Researcher: The target is 4-formylbenzenesulfonate dehydrogenase TsaC1/TsaC2, possibly one domain of it.

Target sequence: MFDLNGKVALVTGGASGIGLAISKTFARQGAQVHILELNAELAQQVAEEISKEGGKAQAHSVDISKQADVVKVIDAIAAEQQINILVNNAGIAHIGKADTTSESDFDRIYNVNIKGVYNCLFATIPHLKANGGGVILNMASIAATVGIPDRFAYSTAKGAVYSMTLSVARDYLGENIRCNSISPARVHTPFVDGFISKTYPGKEAEMFEKLSKTQPIGRMAKPEEIGALALYLCSDEAGFITGCDYLIDGGFEKLNN

Starting nanobody, numbered sequentially: EVQLVESGGGLVQPGGSLRLSCAASGFTISSAFMAWFRQAPGKEREFVAESDWDGDTSYGASVVGRFTMSRDDSKNTVYLQMNSLRAEDTAVYYCAAVFFDFDGPPFAYWGQGTLVTVSS

Modeller: Every structure and every effect on binding discussed here is computed; none has been measured.

Researcher: Assume S58G and F102K are introduced together, the first in CDR2 and the second in CDR3. Is binding to the target predicted to drop?

Modeller: Yes, it's predicted to drop, so the template stays as it is. Ser58 sits at the edge, only grazing the target's Lys203 and Glu206, and Gly58 has no steady contact. Phe102 lies against the target's Ile142, Ile148, Ala185, Arg186 and Phe252. Lys102 keeps only Ile142 and Phe252, and its backbone hydrogen bond moves from Val187 to Arg186. A charged side chain probably suits this mostly greasy pocket less well, though the pair can't be separated.

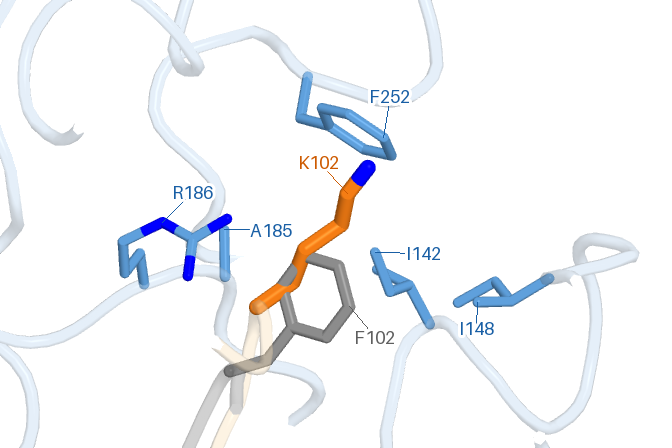
Close-up of F102K, with the old side chain gray, the new one orange and the target's Ile142, Ile148, Ala185, Arg186 and Phe252 blue. Only one of the repeated predictions is pictured each time, with dashes for its possible hydrogen bonds; the description keeps to bonds found in a majority of the models.

Researcher: Next, two neighbours in CDR3. Sort F99P plus F100L into one of three bins: stronger binder, weaker binder, or no change.

Modeller: Weaker binder, and by a large predicted margin; neither swap is kept. In the template, Phe99 rests on the target's Ile95. Phe100 reaches Phe195, Ile196, Met207 and Leu211, while its backbone hydrogen-bonds to Arg186. In the mutant, neither new residue can be placed reliably, so there are no new contacts to interpret. The predictions don't say which swap does the harm.

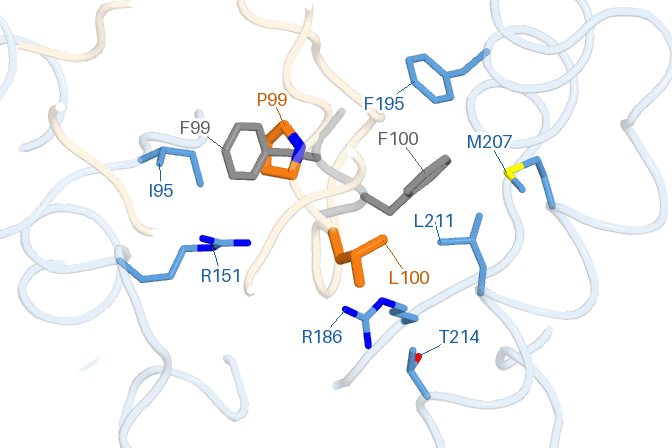
Close-up of F99P and F100L, with the target's Ile95, Arg151, Arg186, Phe195, Met207, Leu211 and Thr214.

Researcher: Characterise the predicted binding outcome of D101F, also in CDR3.

Modeller: Essentially unchanged binding, by prediction, and the template keeps Asp101. That aspartate forms a salt bridge with the target's Arg151, and its backbone hydrogen-bonds to Arg186. Phe101 gives up both, but lies against Ala93, His94, Ile95, Arg151 and Tyr154. Phe100 loses its touch on Ile196. New nonpolar and aromatic contact may roughly pay for the lost charge pairing.

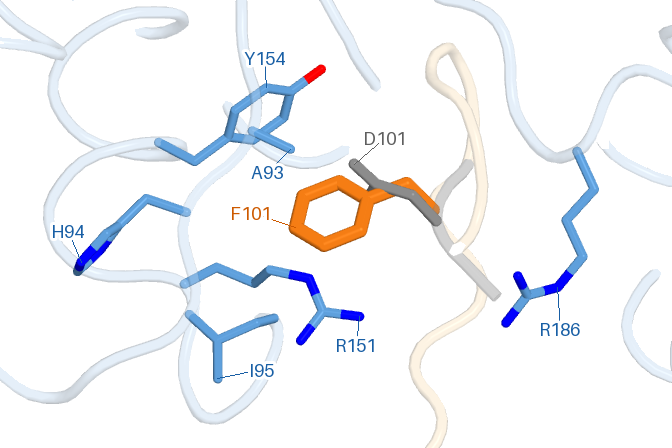
Close-up of D101F, with the target's Ala93, His94, Ile95, Arg151, Tyr154 and Arg186.

Researcher: What's the likely effect of D103E, two positions further along the loop?

Modeller: Likely a gain in binding, on the predictions, so Glu103 enters the template. Asp103 has one hydrogen bond, to the target's Tyr154. Glu103 keeps that bond, adds another to Ser141, and rests against the Tyr154 ring. The charge is the same, so the extra length of glutamate is the plausible reason.

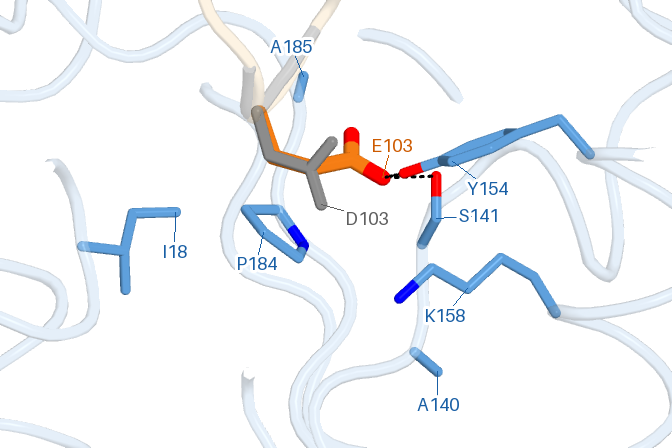
Close-up of D103E, with the target's Ile18, Ala140, Ser141, Tyr154, Lys158, Pro184 and Ala185.

Researcher: Assume D101A and F107N are introduced into that template, both in CDR3. Is binding predicted to drop?

Modeller: Yes, predicted to drop, and neither swap is carried forward. Asp101 loses its salt bridge with the target's Arg151 and its backbone hydrogen bond to Arg186; Ala101 does little more than brush Arg186. Phe107 covers Ala93 and Ile95, whereas Asn107 reaches only Ile95. Both small replacements offer less contact, which may be why the mutant suffers, but the two effects can't be told apart.

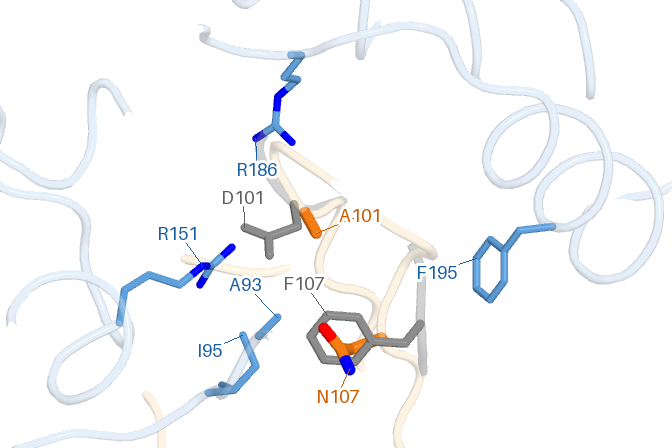
Close-up of D101A and F107N, with the target's Ala93, Ile95, Arg151, Arg186 and Phe195.

Researcher: Sort F33E in CDR1 plus E103F in CDR3 into a bin: stronger binder, weaker binder, or no change.

Modeller: Weaker binder, as predicted, so Phe33 and Glu103 remain. Phe33 lies over the target's Met207 and Lys210; Glu33 still meets Met207 and gains a salt bridge with Lys210. Phe103 finds Asn89, Met139, Tyr154 and Lys158, but the hydrogen bonds to Ser141 and Tyr154 are gone. The backbone hydrogen bonds from Asp101 to Arg186 and from Phe102 to Val187 vanish too. Losing polar partners at 103 may outweigh the new salt bridge, though the swaps come as a pair.

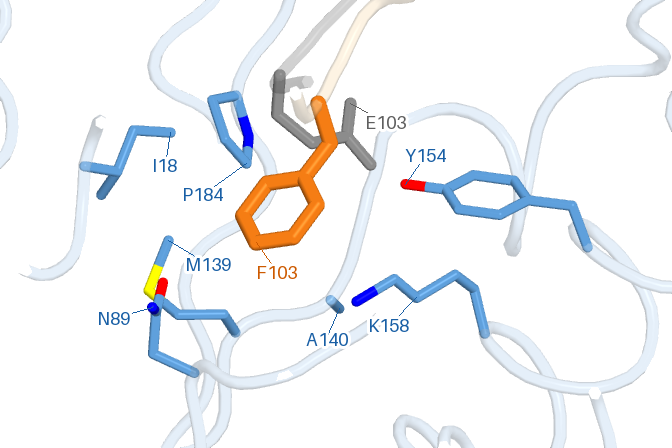
Close-up of E103F, with the target's Ile18, Asn89, Met139, Ala140, Tyr154, Lys158 and Pro184.

Researcher: Characterise the predicted binding outcome of D52Y in CDR2 with P105F in CDR3.

Modeller: Improved binding, by prediction, and both swaps join the template. Asp52 has a salt bridge with the target's Lys210. Tyr52 gives that up, but hydrogen-bonds to Glu206 and lies along Glu206, Met207 and Lys210. Phe105 keeps Pro105's contact with Phe191 and adds Ser16. Nearby, the binder's Glu50 gains a hydrogen bond to Tyr200, while Trp53 loses Arg186 and Leu211. Tyrosine can combine ring contact with a hydrogen bond, which may help on this mixed surface, but the credit can't be divided between the swaps.

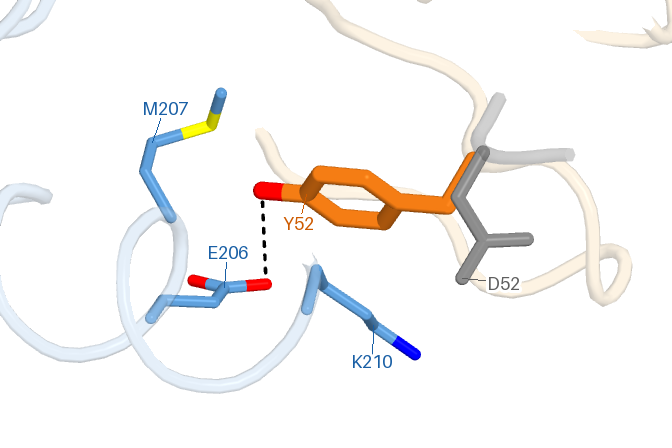
Close-up of D52Y, with the target's Glu206, Met207 and Lys210.

Researcher: What's the likely effect of F27A in CDR1 together with Y52E in CDR2?

Modeller: Likely a loss in binding, according to the predictions; the template keeps Phe27 and Tyr52. Phe27 covers the target's Asp150, and Ala27 has only faint contact there and at Ile95. Glu52 forms a salt bridge with Lys210 but loses Tyr52's contacts with Glu206 and Met207. Around it, Glu50's hydrogen bond to Tyr200, Asp54's salt bridge with Lys210 and Ser58's hydrogen bond to Lys203 all disappear. Another negative charge near Glu206 is a plausible handicap, but F27A may contribute.

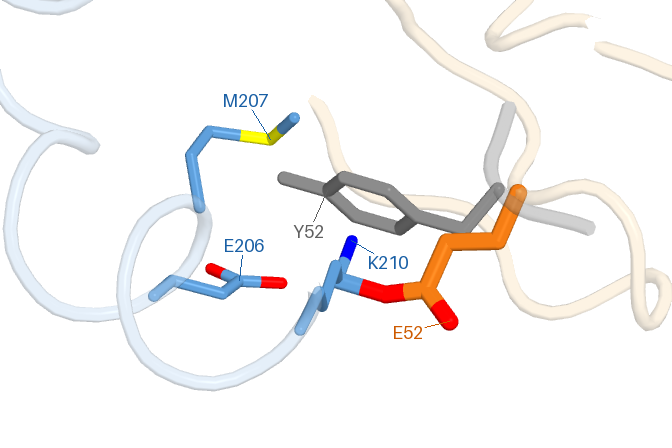
Close-up of Y52E, with the target's Glu206, Met207 and Lys210.

Researcher: Assume P106G is introduced alone in CDR3. Is binding predicted to drop?

Modeller: Yes, predicted to drop, so Pro106 stays. It touches the target's Phe191, Val192 and Phe195, a greasy patch; Gly106, with no side chain, just grazes Phe195. Ser31 gains contact with Pro149, and Val98 with Tyr200. The lost contact fits the result, but doesn't prove the cause.

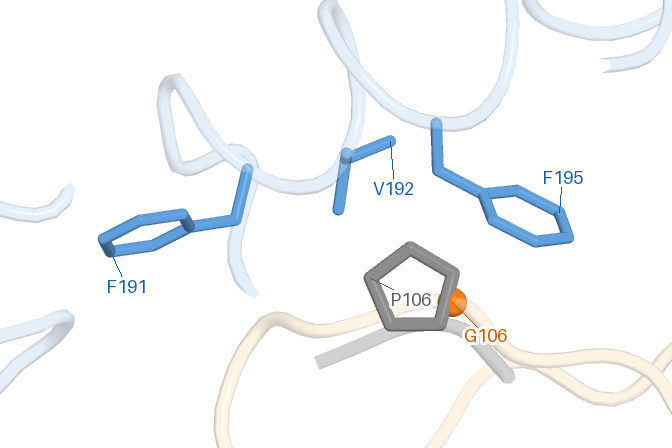
Close-up of P106G, with the target's Phe191, Val192 and Phe195.

Researcher: Sort F99Y, a single CDR3 swap: stronger binder, weaker binder, or no change?

Modeller: No real change, as predicted, and the template keeps Phe99. The phenylalanine rests on the target's Ile95. Tyr99 does the same and also meets Arg151, while the binder's Ser31 gains contact with Asp150. The aromatic ring is retained, which may be why the swap is tolerated.

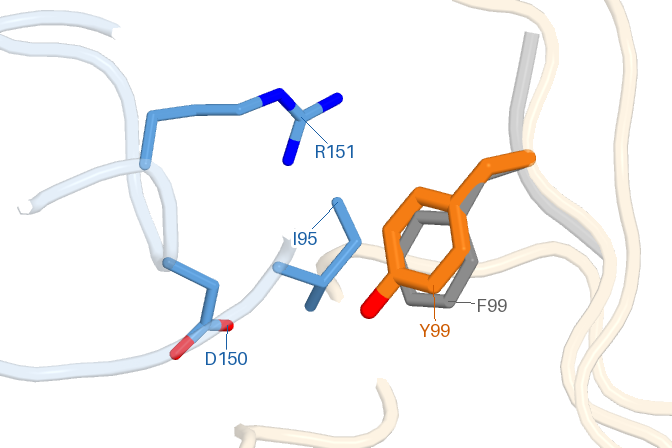
Close-up of F99Y, with the target's Ile95, Asp150 and Arg151.

Researcher: Characterise the predicted binding outcome of T28S in CDR1 combined with F99Y.

Modeller: Roughly unchanged binding, again by prediction, so neither swap is adopted. Thr28 hydrogen-bonds to the target's Lys97, and its backbone does so to Asp150; Ser28 preserves both. Tyr99 again meets Ile95 and Arg151, though Phe33 loses Lys210. Serine keeps threonine's hydroxyl group, a likely reason for the small effect.

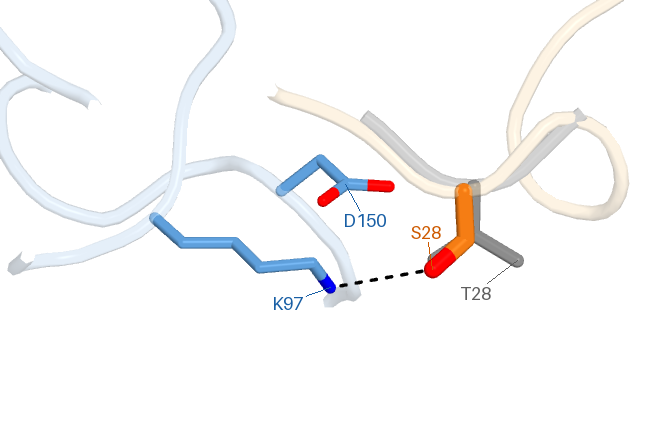
Close-up of T28S, with the target's Lys97 and Asp150.

Researcher: What's the likely effect of G104A plus P106E, both in CDR3?

Modeller: Likely a large loss in binding, on the predictions, and both swaps are dropped. Gly104's backbone hydrogen-bonds to the target's Thr189; Ala104 touches Thr189 but lacks that bond. Glu106 keeps Val192 and Phe195 but loses Phe191. A charged group is probably a poor match for that greasy patch, yet the lost backbone bond could matter as much.

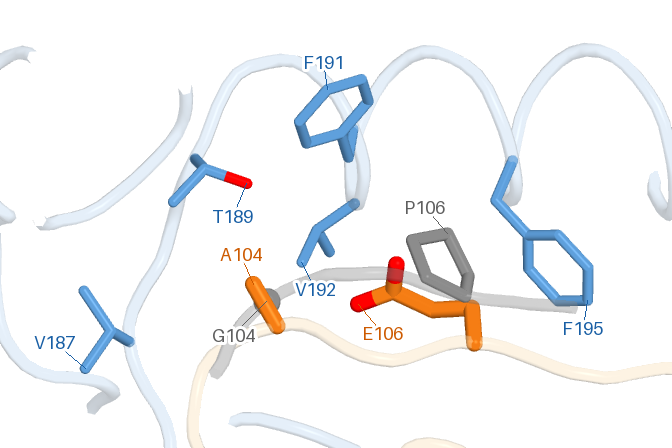
Close-up of G104A and P106E, with the target's Val187, Thr189, Phe191, Val192 and Phe195.

Researcher: Assume E103P is introduced alone. Is binding predicted to drop?

Modeller: Yes, predicted to drop; Glu103 stays in the template. There it hydrogen-bonds to the target's Tyr154 and forms a salt bridge with Lys158. Pro103 instead lies against Ile18, Pro184 and Val187. Asp101 regains its salt bridge with Arg151, but Gly104 loses its backbone hydrogen bond to Thr189. Proline's side chain can't replace glutamate's charge or hydrogen bond, which probably counts against it.

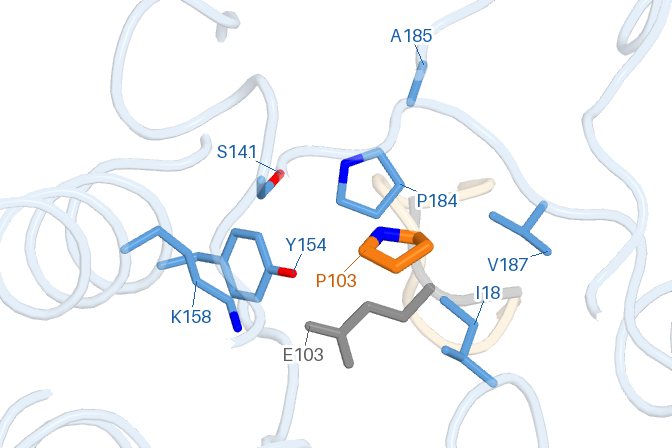
Close-up of E103P, with the target's Ile18, Ser141, Tyr154, Lys158, Pro184, Ala185 and Val187.

Researcher: Sort F99Y and P106G, now combined: stronger binder, weaker binder, or no change?

Modeller: Stronger binder, as predicted, and both swaps enter the template. Tyr99 meets the target's Ile95 and Arg151, while Gly106 only skims Val192 and Phe195. Ser31 gains Asp150, Val98 gains Tyr200 and Phe102 gains Ala143; Phe33 loses Lys210. Alone, F99Y is predicted neutral and P106G harmful, so the benefit belongs to the combination. The contacts don't clearly explain it.

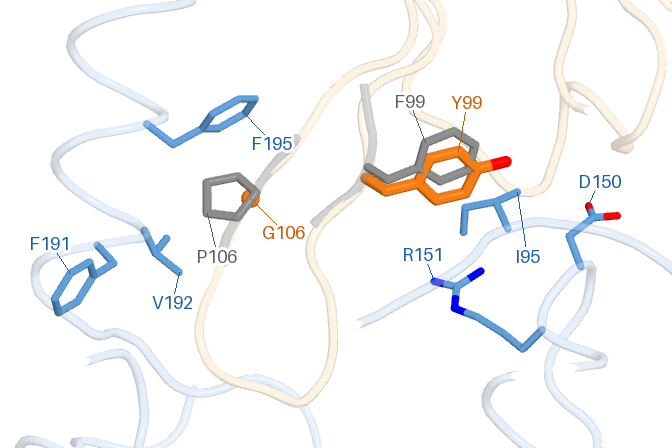
Close-up of F99Y and P106G, with the target's Ile95, Asp150, Arg151, Phe191, Val192 and Phe195.

Researcher: Characterise the predicted binding outcome of F102I in this template.

Modeller: Severely impaired binding, by prediction, so Phe102 stays. It touches the target's Ile142, Ala143, Ile148, Tyr154, Ala185 and Arg186. Ile102 keeps only Ile142 and Ala185, despite a backbone hydrogen bond to Val187. Glu103 also loses its backbone hydrogen bond to Ile18. Isoleucine is greasy but smaller and not aromatic, so it probably fills the pocket less well.

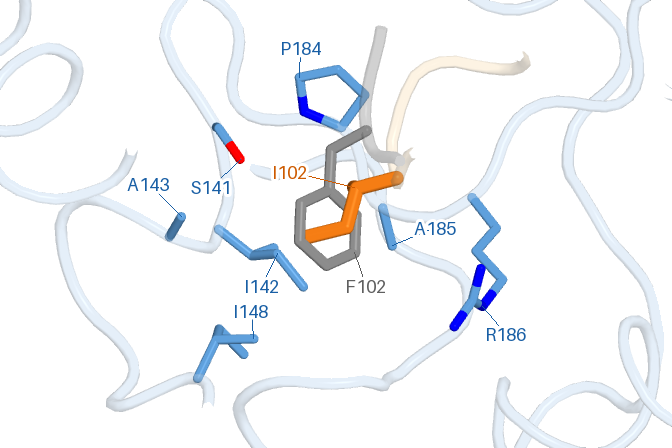
Close-up of F102I, with the target's Ser141, Ile142, Ala143, Ile148, Pro184, Ala185 and Arg186.

Researcher: Which design is the overall best, then?

Modeller: The current template, carrying D52Y, F99Y, D103E, P105F and P106G. It's predicted to bind far better than the starting nanobody.

Final nanobody sequence: EVQLVESGGGLVQPGGSLRLSCAASGFTISSAFMAWFRQAPGKEREFVAESYWDGDTSYGASVVGRFTMSRDDSKNTVYLQMNSLRAEDTAVYYCAAVYFDFEGFGFAYWGQGTLVTVSS

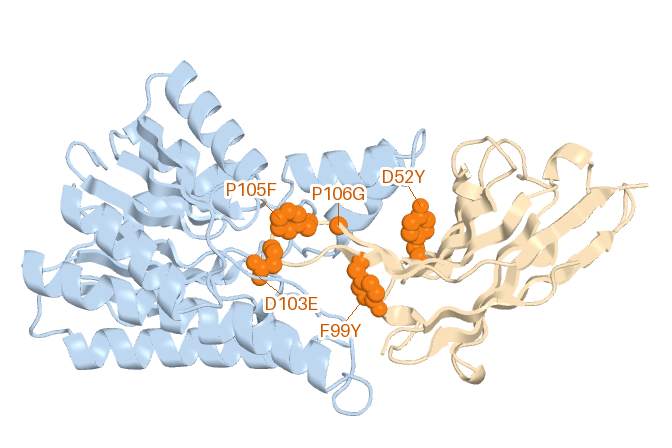
The whole final complex, with the target pale blue, the binder pale orange and the side chains that differ from the start shown as orange spheres.

Researcher: What does this target want from a binder?

Modeller: The predictions favor a CDR3 that carries much of the interface, backed by CDR2. Position 102 wants a large aromatic side chain for the pocket around Ile142 and Ala185: isoleucine alone is predicted to cost a great deal, and lysine does poorly within a pair. Position 103 wants an acid long enough to reach Tyr154 and Lys158. Glutamate beats aspartate there, proline loses, and phenylalanine fares badly alongside F33E.

At 52, beside Glu206 and Lys210, tyrosine looks better than an acid, although each comparison includes a second swap. Phenylalanine at 105 shares that uncertainty. Position 99 accepts phenylalanine or tyrosine over Ile95; proline there and leucine at 100 fail together, so keeping both aromatics is the cautious choice. Position 101 tolerates phenylalanine in place of aspartate, while alanine is doubtful, having been tested only with F107N.

Position 106 depends on its surroundings: glycine is predicted to hurt beside Phe99 and to help when paired with Tyr99. Avoid putting a charge there or disturbing Gly104, since that pair is predicted to be very costly, with the blame unassigned. Above all, judge a swap by the contacts it gives up as well as those it gains, and retest it when its neighbours change.